Client: The target is an HPr family phosphocarrier protein from Eubacteriales.

Target sequence: MVSKEFTINNELGLHMRPASLLSQMAAKYQSNITVKYNGKDFNCKSVMLLMTALIKKGSEIELVCDGPDEAEALEALSAFIDSGMGD

Starting minibinder: SDDRIRAVLIKVVAHLERMVASDPANAGRLFQMAAEVLQELIHALLARDYKRVIQIVDRAMRENPPPKSVRRLRKIKGLLEGYIREVTQ

Consultant: All the structures and binding outcomes here are computed, and it would take experiments to confirm them.

Client: The first trial makes R6L and V13H in the binder's first helix. What happens?

Consultant: R6 rests against target F42 and A53 and hydrogen-bonds to the A53 backbone, while V13 touches target M48, L49 and T52. Predicted binding is greatly reduced, so the starting design stays. L6 reaches only target K40, H13 keeps valine's partners, and binder L9 gains target L54. The lost hydrogen bond or a polar ring in a greasy spot could be responsible, but the pair doesn't separate them.

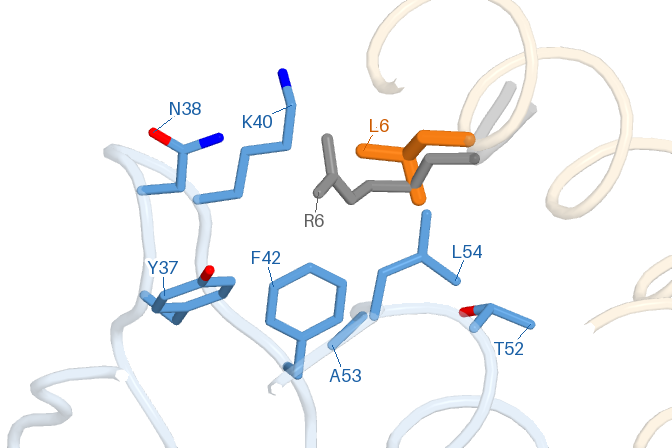
R6L near target K40, F42 and A53, with the old side chain gray, the new one orange and target residues blue. Here and below, any dashes link polar atoms that lie close in one sampled model; the text goes by what most predictions agree on, which may be fewer bonds.

Client: What about E17H with L38E?

Consultant: Binder E17 only grazes target S46 and M48, whereas L38, in the second helix, sits against target M48 and M51. This is a much poorer predicted binder, with no reliable bound arrangement. A charge between two methionines is plausibly costly, though E17H may contribute.

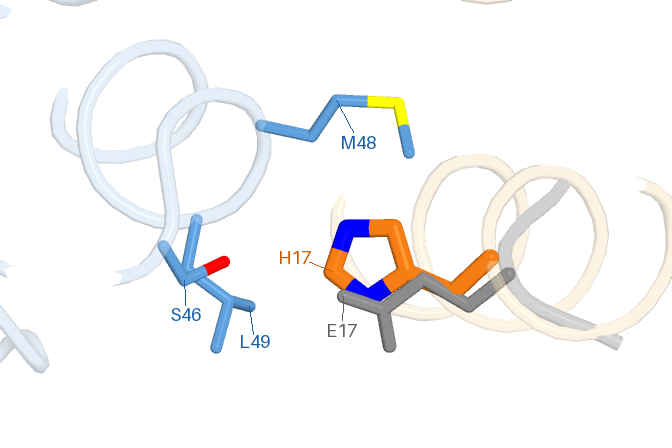
E17H, laid onto the earlier design's pose, near target S46, M48 and L49.

Client: And L38Q alone?

Consultant: It replaces that same leucine against target M48 and M51. Predicted affinity is far lower, and again the binder can't be placed with confidence. Glutamine is uncharged and roughly leucine's size, so polarity alone seems enough to spoil this hydrophobic contact.

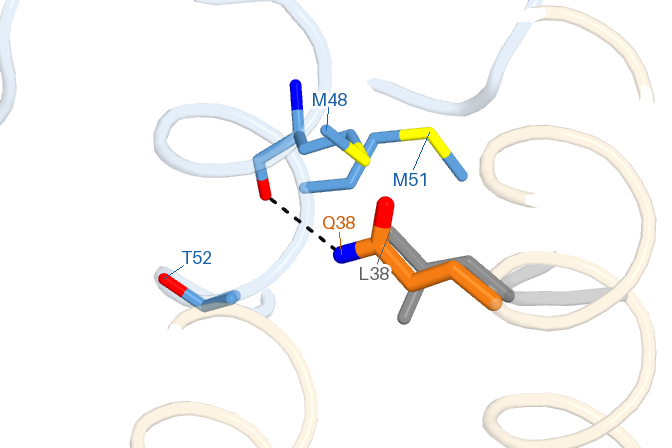
L38Q beside target M48, M51 and T52.

Client: The next trial combines R6K and A34K.

Consultant: Binder R6 holds target F42 and A53, and A34, in the second helix, touches target M48. Computed binding goes down sharply. K6 contacts only target L54, without the backbone hydrogen bond. K34 still meets target M48, but binder F31 loses it, and binder V13 loses target L49 and T52. Lysine may be unable to mimic arginine's flat, hydrogen-bonding tip, or a long side chain at 34 may wedge the surfaces apart.

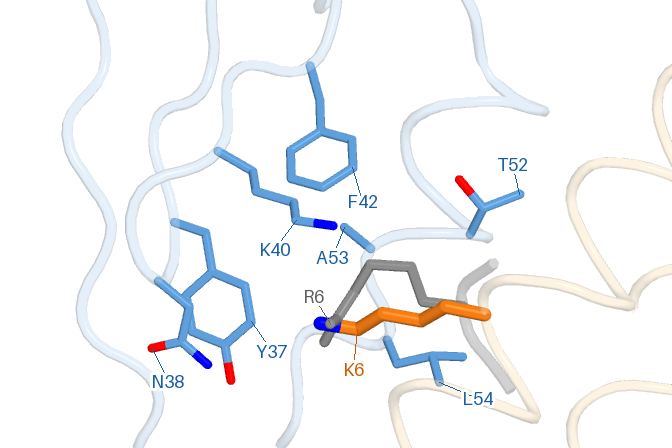
R6K near target F42, A53 and L54.

Client: What does I42K do?

Consultant: I42, in the binder's second helix, spans target M51 and L54. The mutation greatly reduces predicted binding. K42 keeps only L54, and binder Q39 loses its hydrogen bond to the target M16 backbone. A flexible, charged side chain probably covers this nonpolar patch less well than isoleucine.

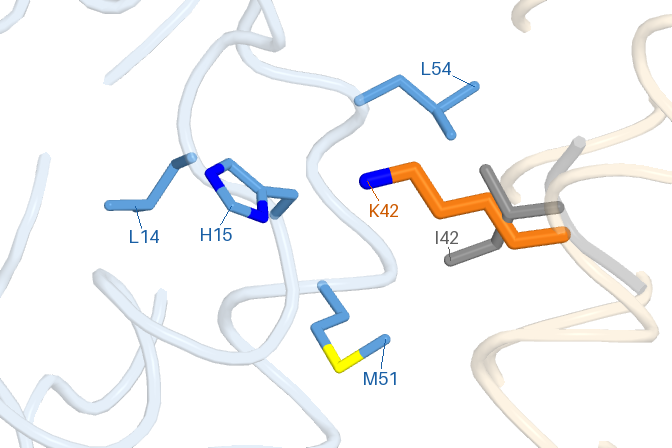
I42K near target H15, M51 and L54.

Client: How about R6K together with V13P?

Consultant: R6 lies on target F42 and A53, and V13 on target M48, L49 and T52. The variant is a far poorer predicted binder, and its placement is too uncertain to read contacts from. Proline lacks the backbone hydrogen a helix needs and may distort the first helix, but the arginine is gone too.

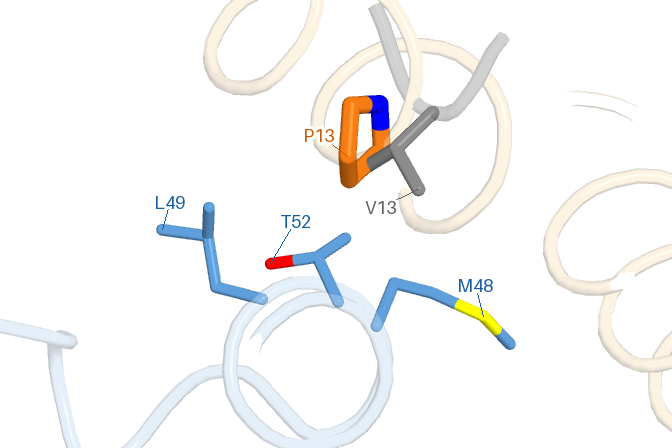
V13P beside target M48, L49 and T52.

Client: What follows from E36I?

Consultant: E36, in the binder's second helix, just brushes target M16. Predicted binding is essentially unchanged, so the mutation isn't kept. I36 does settle against M16, but that extra contact apparently adds little.

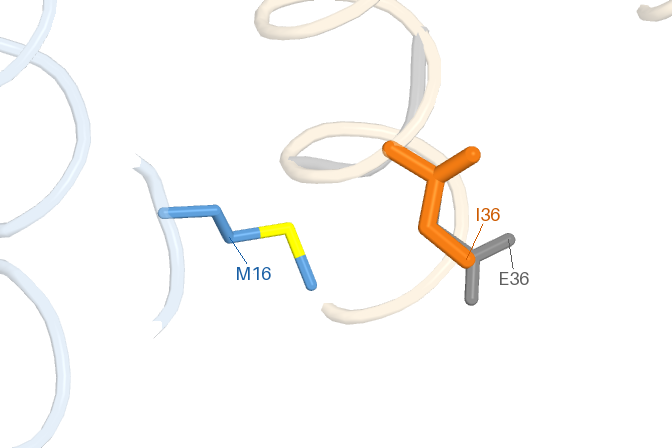
E36I beside target M16.

Client: And Q39N?

Consultant: Binder Q39 touches target M16 and M51 and hydrogen-bonds to the M16 backbone. Predicted affinity stays about level, and the start remains the best design so far. The shorter N39 keeps both contacts but loses the hydrogen bond. That bond therefore looks dispensable, and its loss probably doesn't explain the I42K result.

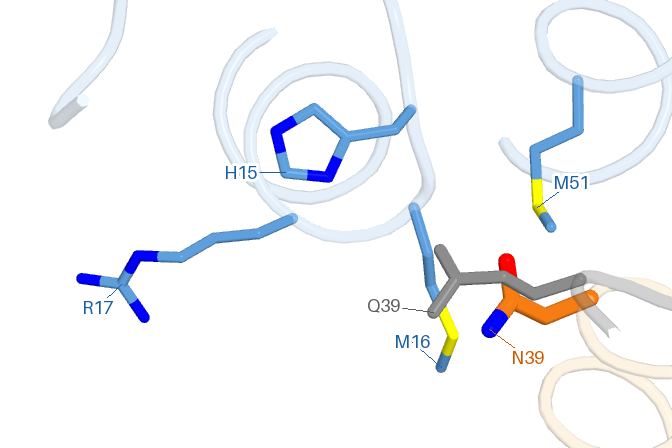
Q39N near target M16 and M51.

Client: The next trial is A35L.

Consultant: A35, in the binder's second helix, touches only target M16. Predicted binding is improved, and this becomes the best design so far. L35 reaches target V47 and M48 as well as M16, although binder Q39 slips off target M51. Leucine likely fills hydrophobic space that alanine's methyl group leaves empty.

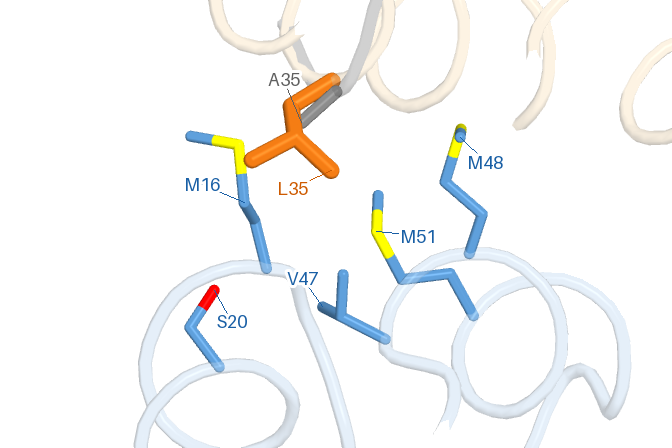
A35L among target M16, V47 and M48.

Client: With L35 in place, what do E17Q and H43D do?

Consultant: Binder E17 skims target S46 and M48, and H43 has no consistent target contact. Computed binding goes up, so both mutations join A35L in the best design so far. Q17 still only skims the same residues, D43 makes no steady contact, and binder Q39 regains target M51. The contacts don't clearly explain the gain, and neither mutation can be credited alone.

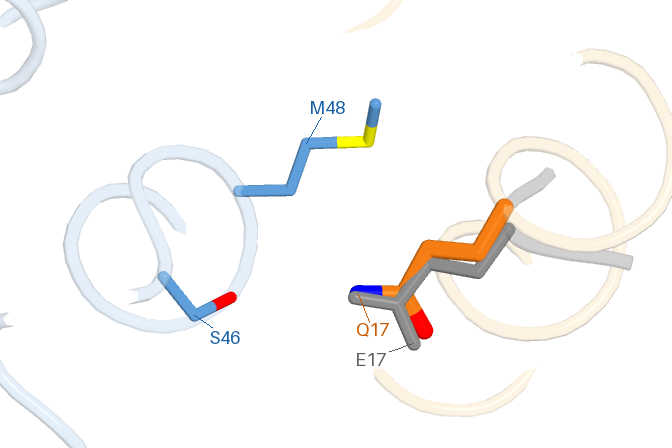
E17Q near target S46 and M48.

Client: What about V13I on that design?

Consultant: Here binder V13 contacts target M48 and T52. There is no real change in predicted binding, so valine stays. I13 keeps both and adds target L49, suggesting room for a slightly larger nonpolar side chain but little reward for it.

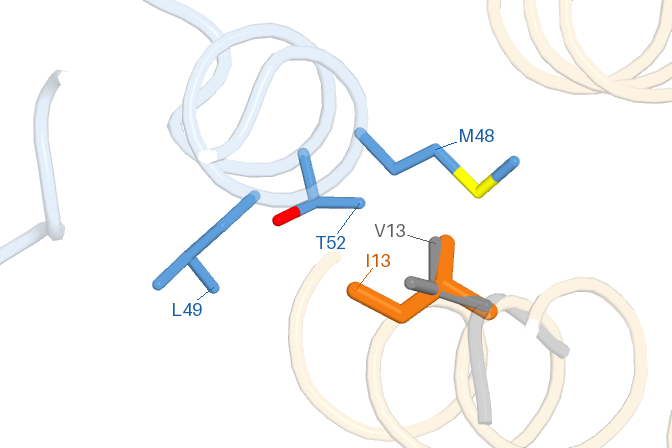
V13I beside target M48, L49 and T52.

Client: Then D2E with L9S, both in the first helix?

Consultant: D2 touches target L54 and forms a salt bridge with target K56, while L9 lies against target T52. Predicted affinity is about the same, and neither mutation is kept. E2 retains the salt bridge but leaves L54, and S9 still meets T52. Binder V13 also loses T52, and binder I42 loses L54. These particular contacts seem to have some slack.

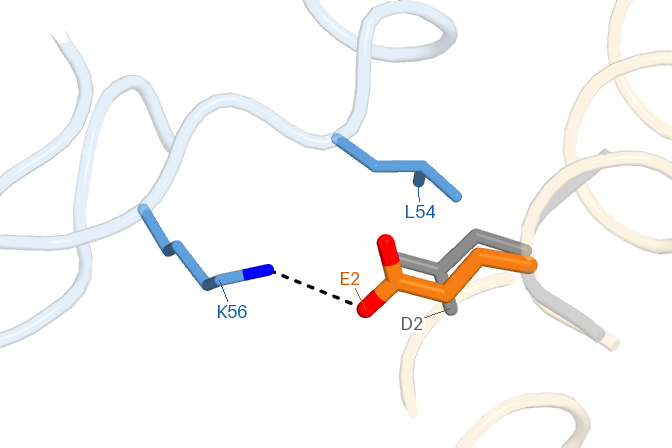
D2E near target L54 and K56.

Client: How do D3E and L35F fare?

Consultant: Binder D3 hardly reaches target K40, and L35 nestles among target M16, V47 and M48. Computed binding falls steeply against the best design so far. E3 forms a salt bridge with K40, while F35 keeps M16 and V47 but trades M48 for target M51. The rigid ring may be too bulky for the space leucine fills, although D3E can't be cleared.

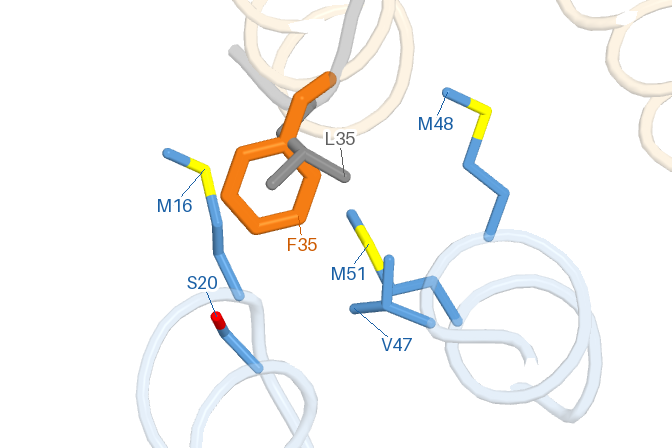
L35F among target M16, V47, M48 and M51.

Client: E36I comes up again, now next to L35. What happens?

Consultant: In the best design so far, E36 rests against target M16. Predicted binding is effectively unchanged, and glutamate stays. This time I36 only grazes M16. The contact shifts in opposite directions in the two backgrounds with the same outcome, so it likely matters little.

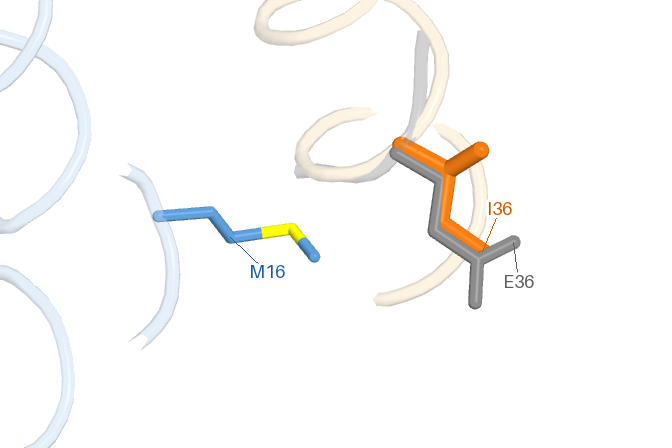
E36I next to target M16.

Client: And L16F?

Consultant: L16, in the binder's first helix, touches target M48. The variant is neither a better nor a poorer predicted binder, and it isn't carried forward. F16 keeps M48, but binder L35 loses it. The larger ring may simply redistribute the packing around that methionine.

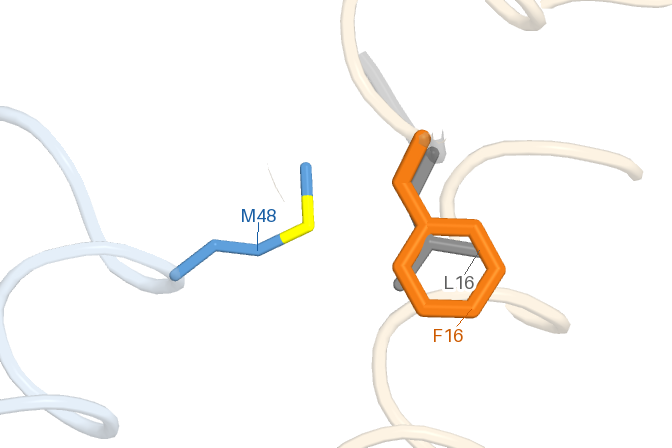
L16F beside target M48.

Client: What about R6V with I42F?

Consultant: R6 now lies against target K40 and F42, close to K40's like charge, and hydrogen-bonds to the backbone of target T52 and A53. I42 spans target M51 and L54. Predicted affinity is much lower, so both mutations are dropped. V6 touches K40 and L54 without those hydrogen bonds, and the binder's new F42 keeps only L54. Losing either the backbone bonds or the M51 contact could explain it.

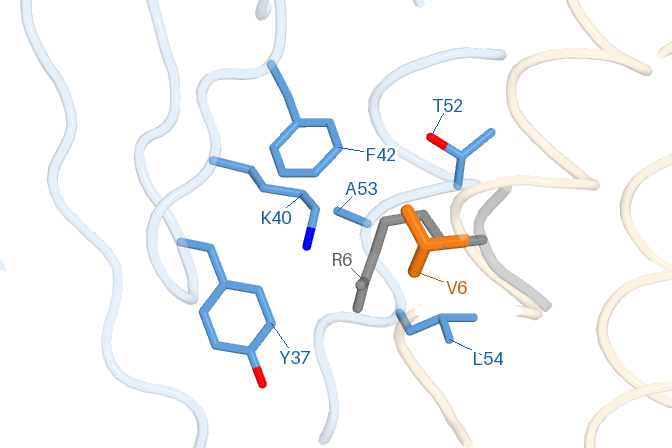
R6V near target K40, F42, T52, A53 and L54.

Client: What does I5V do?

Consultant: I5, in the binder's first helix, leans on target L54. Computed binding holds about steady, and isoleucine stays. V5 still reaches L54, so the smaller branched side chain appears sufficient.

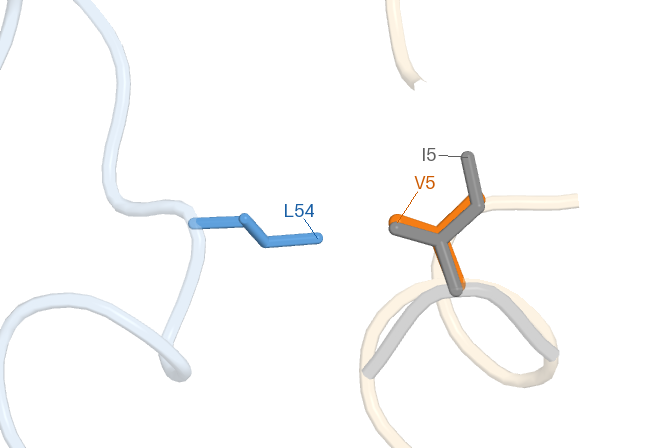
I5V beside target L54.

Client: Which design is best overall?

Consultant: The one carrying E17Q, A35L and H43D. It is a far better predicted binder than the start, and its interface is modelled with confidence.

Final sequence: SDDRIRAVLIKVVAHLQRMVASDPANAGRLFQMALEVLQELIDALLARDYKRVIQIVDRAMRENPPPKSVRRLRKIKGLLEGYIREVTQ

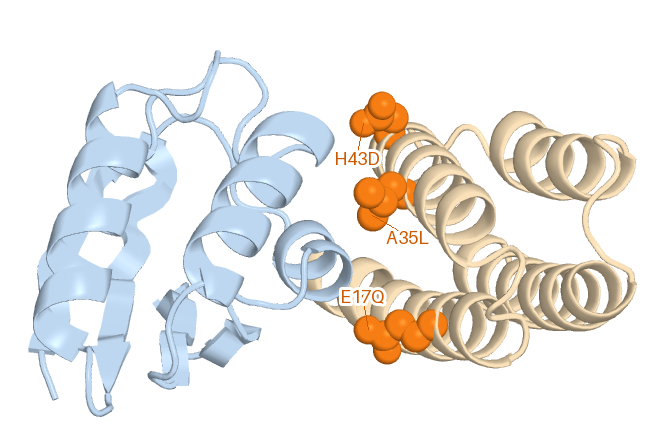
The whole final complex, with the target pale blue, the binder pale orange and the side chains that differ from the start as orange spheres.

Client: So what does this target want from a binder?

Consultant: The predictions favor two helices laying well-fitted nonpolar side chains over target M16, V47, M48, M51 and L54. On the binder's second helix, that means leucine at 38, isoleucine at 42 and leucine at 35, each supported by a single mutation. Position 35 does better with leucine than alanine, while phenylalanine may be too large. Binder F31 and a small A34 complete the packing around target M48.

On the first helix, they favor valine or isoleucine at 13, and arginine at 6 to hydrogen-bond to the backbone of target T52 and A53. Every trial replacing R6 has far lower predicted affinity, though each includes a second mutation. Q17 and D43 are favored as a pair, for unclear reasons. Binder positions 2, 5, 9, 16, 36 and 39 tolerate the substitutions tried.

The predictions argue most clearly against a polar side chain at 38 or lysine at 42. From paired mutations only, they also caution against histidine or proline at 13, lysine at 34, and phenylalanine at 35 or 42. An added contact or salt bridge doesn't guarantee better predicted binding, and the clearest gain comes from a side chain that appears to match the hydrophobic space available.